Q: The target is a cystatin domain-containing protein from Vibrio caribbeanicus, possibly just one domain of it: MKTSVIISIIASATLFGCSNAATSISNQKEQSYICQNKALAGGWSASDVTPEAKQAIALVIEKMGDDAELKRIDLVRIQIVSGMNYAVQFTLKNGEQWHAIVYRNLSNEYSIVEPAKLGILCQ

The starting design is a 63-residue minibinder: GELDNYSLAEKVDYIIYLYSKGDRAKADRLLASLSEGERRVFAEYYRIYLRQGPENFVFPFDQ

This is the structural model for those sequences.
Amino acid sequence: MKTSVIISIIASATLFGCSNAATSISNQKEQSYICQNKALAGGWSASDVTPEAKQAIALVIEKMGDDAELKRIDLVRIQIVSGMNYAVQFTLKNGEQWHAIVYRNLSNEYSIVEPAKLGILCQ
Amino acid sequence: GELDNYSLAEKVDYIIYLYSKGDRAKADRLLASLSEGERRVFAEYYRIYLRQGPENFVFPFDQ
Repeated sequence: MKTSVIISIIASATLFGCSNAATSISNQKEQSYICQNKALAGGWSASDVTPEAKQAIALVIEKMGDDAELKRIDLVRIQIVSGMNYAVQFTLKNGEQWHAIVYRNLSNEYSIVEPAKLGILCQ
Repeated sequence: GELDNYSLAEKVDYIIYLYSKGDRAKADRLLASLSEGERRVFAEYYRIYLRQGPENFVFPFDQ
């Protein structure tokens, strides 16, 4: 019996409404899941600010435009998939806090999963 | 291979679990069976596991 099935349960169960409120609830539950300590294979885990995480954040900053200047990296969380997901929170020099999700595949190629959004990742 | 039916996350967790129990011979063999890209994911994750502290990680294999 594989324990990796858990990721799909909560987000899909809310589709009966087909509304923006249902989408918002799914986003809140996904954010809560990202911030929980790992309990099962495929869960999200705490991470240091590693070279790999810095590269993921560099991609996010690049996509935000020339006026986005990184001040500090606030939080890194990682999830093993067929590669690695990085959920990151950072602060720009203008004081704004942002978060994003980046995927690094098994060929060491980085791509944006969720583009930068204003606000903190975890409460 | 012994792990062909498991996700990468399951494989990584199991190999780390084997190291934590002192079964280095089996852990080494299973790690060697992964692709180069998979071993890079393992190495990154294992380094973080050791640095962040094992108490932040729960393995399903003791249930």

How does it sit on the target?

A: All structures and outcomes here are computed, and none has experimental confirmation. The binder docks mainly through its first and third helices. Its Leu8, Ala9, Val12, Val41 and Tyr45 gather around Ile80, on a target strand. Further along the third helix, its Glu44, Arg47 and Arg51 form salt bridges with the target's Arg104, Glu52 and Asp48, respectively.

Q: The first step changes the binder's Ala9 to Thr and Tyr45 to Leu. Ala9 touches the target's Ala41 and Ile80, while Tyr45 hydrogen-bonds to its Lys38 and Ser45 and rests against Ile78, Ile80 and Met84. What happens?

A: Predicted affinity is far lower, and no reliable pose emerges. Leucine cannot make tyrosine's hydrogen bonds, and threonine may crowd its neighbors, but either mutation could be responsible.

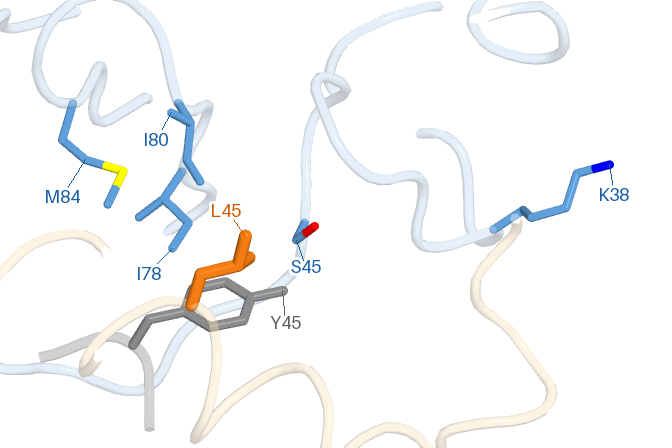
Tyr45 to Leu, with the old side chain gray, the new one orange, and the target's Lys38, Ser45, Ile78, Ile80 and Met84 blue. The close-ups each come from a single predicted structure, whose polar contacts are dashed; the text follows the consensus of the predictions, so the two can differ.

Q: What about Leu8 to Ile, where the binder's leucine leans on the target's Ile80?

A: It ranks much worse, with no dependable placement. Isoleucine is equally hydrophobic but branches next to the backbone, so shape probably matters here.

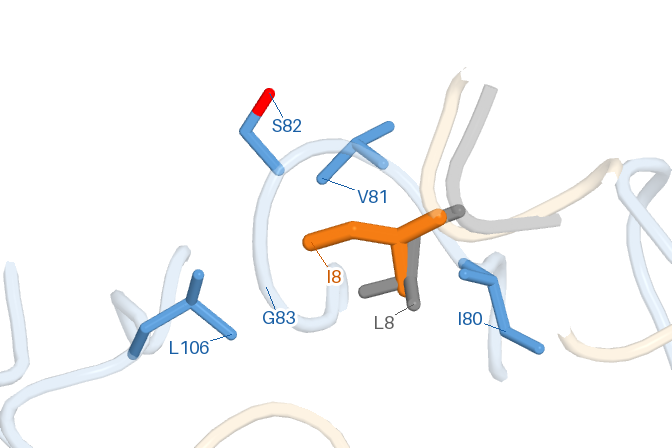
Leu8 to Ile, near the target's Ile80, Val81 and Gly83.

Q: The binder's Gln52 touches the target's Ala46 and Ser47 and hydrogen-bonds to its Asp48. How does Gln52 to Met fare?

A: It is predicted to be very damaging, and the docking becomes uncertain. Methionine gives up the polar amide, though the contacts do not establish that as the cause.

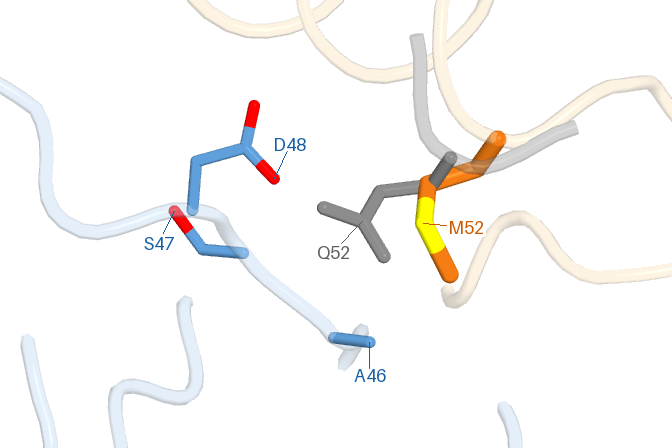
Gln52 to Met, overlaid on the baseline pose beside the target's Ala46, Ser47 and Asp48.

Q: And Ala9 to Glu, at the binder position against the target's Ala41 and Ile80?

A: The modelled interface deteriorates. Glutamate keeps those neighbors and adds a salt bridge to the target's Lys38 and a hydrogen bond to its Gly42 backbone, while the binder's Asp13 loses touch with target Ala41. Placing a charge against nonpolar surface may cost more than the new bonds repay.

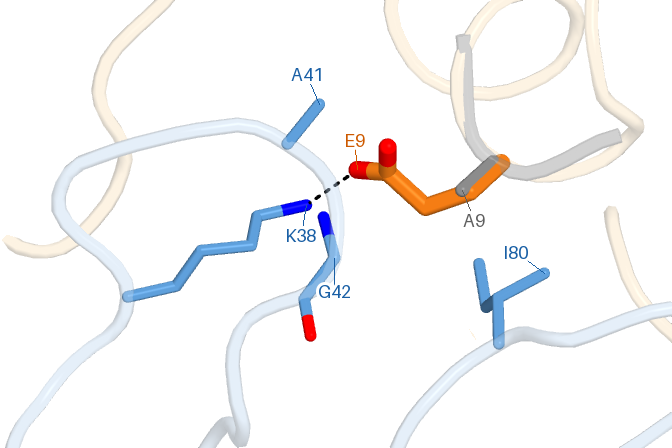
Ala9 to Glu, among the target's Lys38, Ala41, Gly42 and Ile80.

Q: Asn5 lies in a binder loop, without lasting target contact. What does Asn5 to Asp do?

A: It is computed to be favorable and becomes the baseline. Aspartate has no stable partner on the target either, so contacts do not explain the gain. A negative charge just ahead of the first helix might steady it.

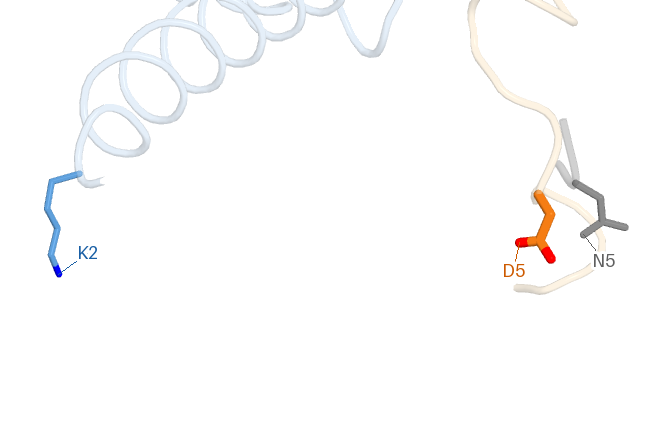
Asn5 to Asp, with the target's Lys2.

Q: Next come Gln52 to Leu and Phe57 to Glu. In this baseline, the binder's Gln52 rests on the target's Ala46 and Ser47, and Phe57 only grazes its Lys38 and Ser45. What is the result?

A: The modelled interface improves, and both mutations join Asp5 in the baseline. Leucine keeps the same neighbors, while glutamate forms a salt bridge with the target's Lys38. That pairing is a plausible benefit, but neither mutation is isolated, and it is unclear why leucine is accommodated where methionine is not.

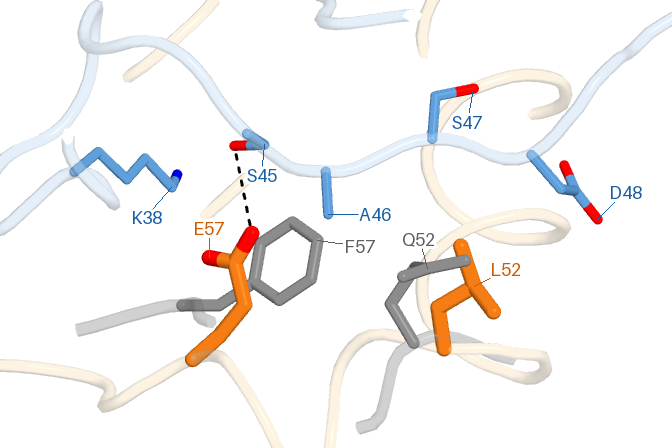
Gln52 to Leu and Phe57 to Glu, with the target's Lys38, Ser45, Ala46, Ser47 and Asp48.

Q: What of Gly37 to Phe with Arg40 to Val? The binder's Gly37 brushes the target's Leu106, and Arg40 hydrogen-bonds to that leucine's backbone while lying near the target's similarly charged Arg104.

A: The pair is computed to be strongly unfavorable, leaving no trustworthy pose. Valine removes a possible repulsion but also the hydrogen bond, and the phenyl ring may lack room.

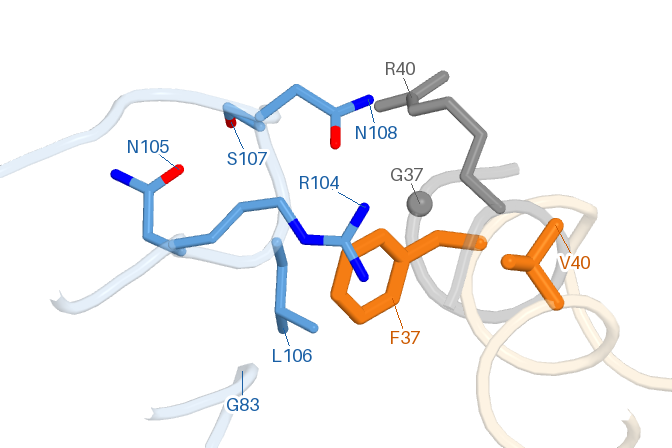
Gly37 to Phe and Arg40 to Val, near the target's Arg104 and Leu106.

Q: The binder's Glu44 pairs with the target's Arg104, hydrogen-bonds to its Tyr86, and touches its Met84 and like-charged Glu52. The binder's Asn56 skims target Asn37. How do Glu44 to Lys and Asn56 to Gln turn out?

A: They rank far worse, and the binder finds no convincing position. Lysine would face the target's Arg104 with the same charge, a likely problem, although the second mutation may contribute.

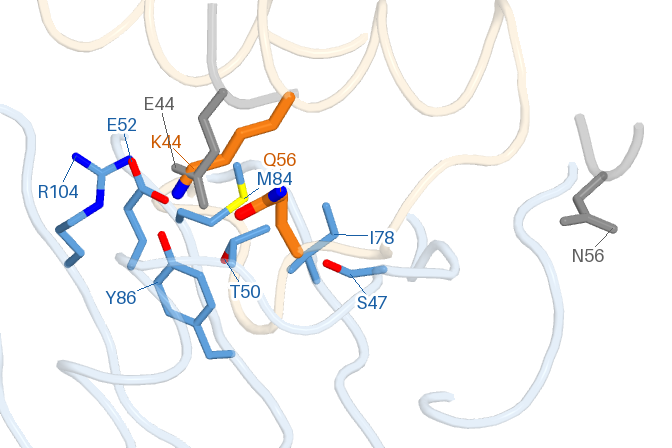
Glu44 to Lys and Asn56 to Gln, overlaid on the baseline pose with the target's Glu52, Tyr86 and Arg104.

Q: Suppose the binder takes Glu44 to Ala and Arg51 to Met, two residues that pair with the target's Arg104 and Asp48?

A: Predicted affinity is much lower, with the pose unresolved. Neither replacement can form a salt bridge, which probably matters, but their shares cannot be separated.

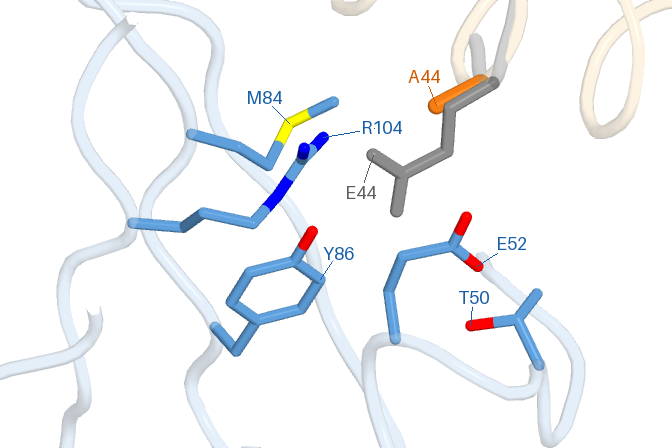
Glu44 to Ala, overlaid on the baseline pose near the target's Met84, Tyr86 and Arg104.

Q: The binder's Glu10 touches the target's Val5 and Ala41, and its Arg47 pairs with target Glu52. What follows from Glu10 to Asn and Arg47 to Leu?

A: The modelled interface deteriorates sharply. Neither new residue holds a contact, and the binder shifts, losing the Asp13 salt bridge to target Lys38 and the Arg40 hydrogen bond to target Leu106. The original charges may help keep the helices aligned.

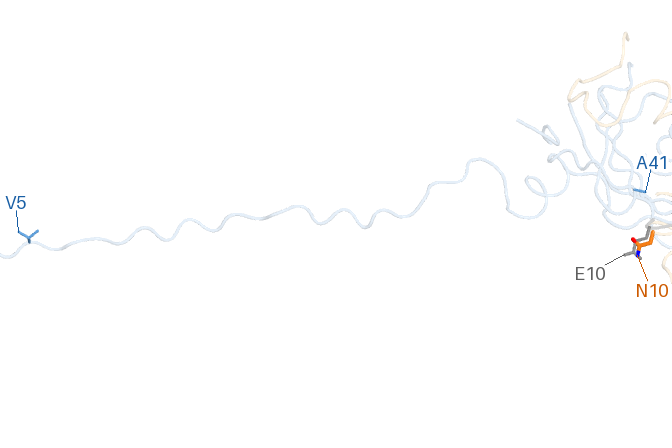
Glu10 to Asn, beside the target's Val5 and Ala41.

Q: The binder's Ile48 sits against the target's Ser47, Thr50 and Ile78. What about Ile48 to Gly?

A: This is predicted to be highly damaging. Glycine loses those contacts, the pose moves, and the same Asp13 and Arg40 bonds disappear. It likely leaves a gap and loosens the helix.

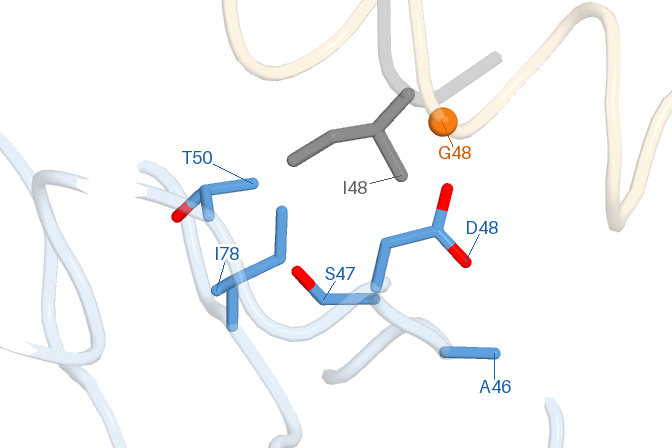
Ile48 to Gly, with the target's Ser47, Thr50 and Ile78.

Q: And Leu3 to Asn with Gly37 to Leu? The binder's Leu3 has no regular partner, and Gly37 only just reaches target Leu106.

A: The design ranks worse. Asn3 stays unengaged and Leu37 settles against the target's Leu106, but the binder shifts and its Asp13 separates from target Lys38. Added bulk may displace the helix, though Asn3 could also play a part.

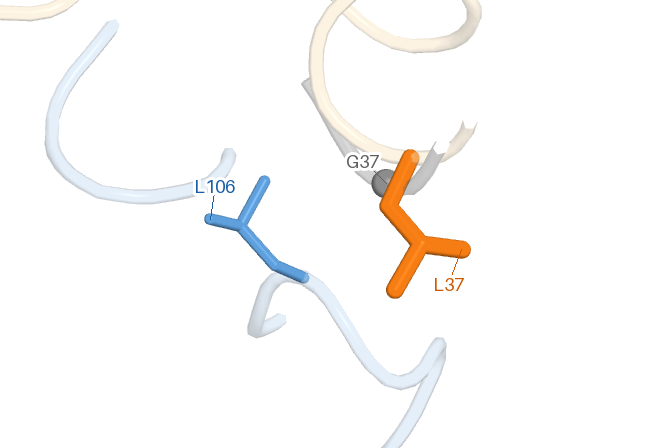
Gly37 to Leu, next to the target's Leu106.

Q: How about Glu10 to Gly with Glu44 to Gln, altering the binder residues that meet the target's Val5 and Ala41, and its Tyr86 and Arg104?

A: The step is computed to be very unfavorable, without a credible pose. Glutamine keeps glutamate's size but lacks the charge for a salt bridge, and glycine may destabilize the first helix. Either could account for it.

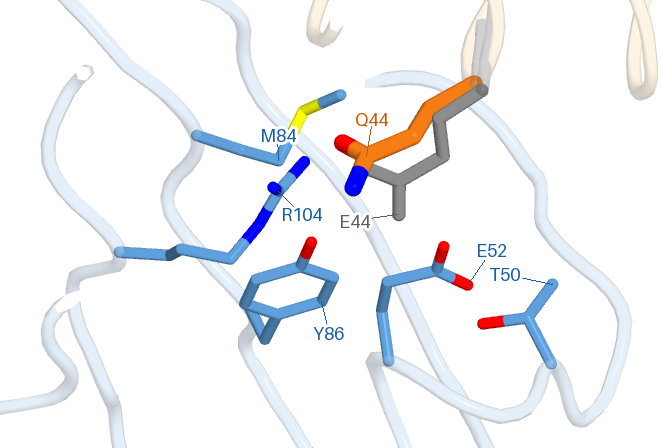
Glu44 to Gln, overlaid on the baseline pose by the target's Glu52, Tyr86 and Arg104.

Q: What does Ile48 to Lys do, at the binder's contact with target Ser47, Thr50 and Ile78?

A: It ranks far worse, and the placement is unreliable. Together with the glycine result, this suggests the spot needs nonpolar bulk, which a flexible, charged side chain supplies poorly.

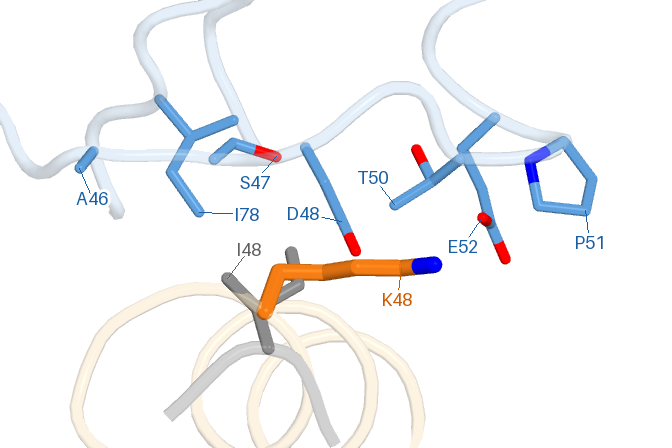
Ile48 to Lys, overlaid on the baseline pose near the target's Ser47, Thr50 and Ile78.

Q: The binder's Asp13 pairs with the target's Lys38 and touches its Ala41. How does Asp13 to His compare?

A: It is predicted to be tolerated, with no clear gain, so the baseline stays. Histidine keeps the Ala41 contact without the salt bridge. The binder's Tyr45, Arg47 and Ile48 also lose their links to target Lys38, Glu52 and Ile78, respectively, so these interactions appear dispensable in this setting.

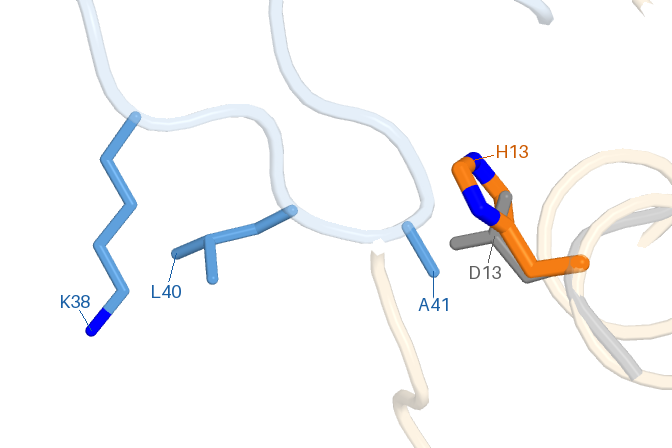
Asp13 to His, with the target's Lys38, Leu40 and Ala41.

Q: What about Glu44 to Arg alone, replacing the binder's partner for target Tyr86 and Arg104?

A: Predicted affinity is far lower, and no well-defined complex forms. Although arginine might complement the target's Glu52, it would confront its Arg104. Every replacement tried here removes the negative charge, suggesting that this charge matters.

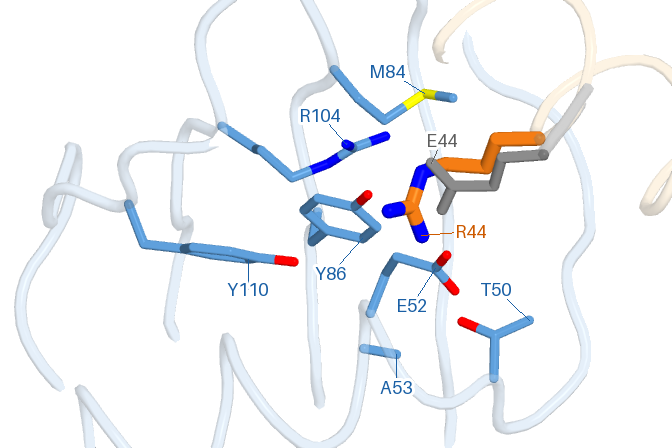
Glu44 to Arg, overlaid on the baseline pose among the target's Glu52, Tyr86 and Arg104.

Q: And Glu10 to Asp, shortening the binder side chain that touches target Val5 and Ala41?

A: It ranks about the same and is not carried forward. Aspartate scarcely reaches the target's Ala41, so close packing here seems unnecessary, at least when the charge remains.

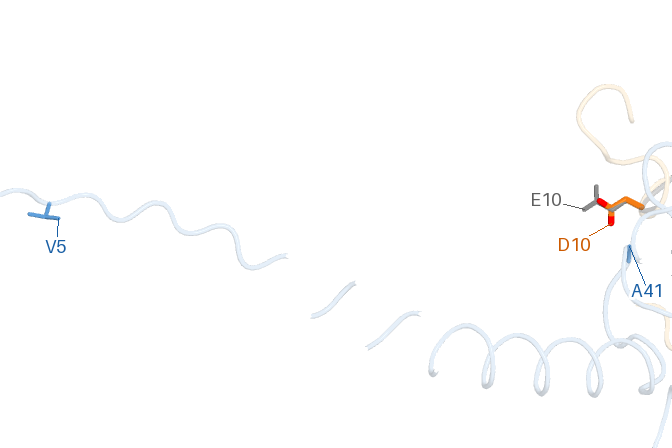
Glu10 to Asp, near the target's Val5 and Ala41.

Q: What happens with Glu10 to Gln and Leu52 to Gln, where the binder meets the target's Val5 and Ala41, and its Ala46 and Ser47?

A: The pair is computed to be unfavorable. Gln10 has no persistent contact, Gln52 touches target Ala46 and hydrogen-bonds to its backbone, and the binder's Asp13 loses its salt bridge. The cost could come from the lost charge, the lost leucine packing, or both.

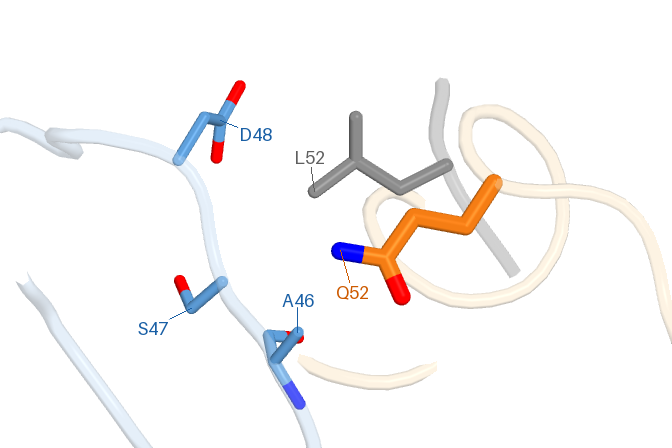
Leu52 to Gln, with the target's Ala46, Ser47 and Asp48.

Q: Which design is best overall?

A: The one carrying Asn5 to Asp, Gln52 to Leu and Phe57 to Glu. It ranks far better than the start, with a confidently predicted interface.

Its sequence is: GELDDYSLAEKVDYIIYLYSKGDRAKADRLLASLSEGERRVFAEYYRIYLRLGPENEVFPFDQ

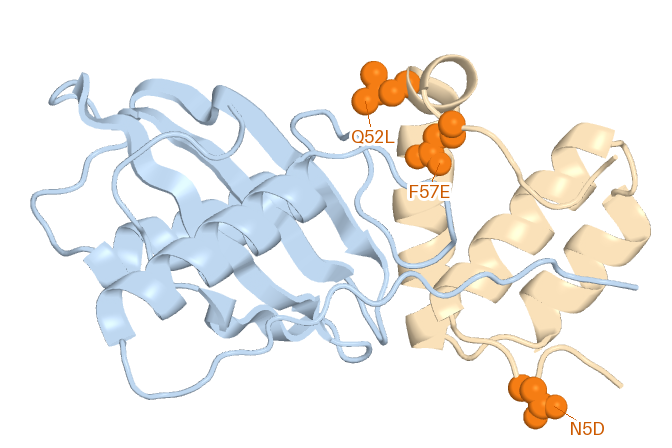
The final complex, with the target pale blue, the binder pale orange and the side chains that differ from the start as orange spheres.

Q: What does this target want from a binder?

A: The predictions favor well-fitted nonpolar side chains over the target's Ile78 and Ile80, notably the binder's Leu8 and Ile48, with a small residue at position 9. They also favor Glu44 facing the target's Arg104 and Tyr86. The binder's Arg40, Tyr45, Arg47 and Arg51 look worth keeping, though each is changed only alongside another residue.

At the edges, the predictions favor the binder's Asp5, and Leu52 together with Glu57, which pairs with target Lys38. Binder position 10 accepts either acid, and position 13 accepts histidine. They disfavor a positive charge at binder position 44, glutamate at 9, isoleucine at 8, glycine or lysine at 48, methionine at 52 and possibly bulk at 37. An added contact alone does not ensure a better predicted fit.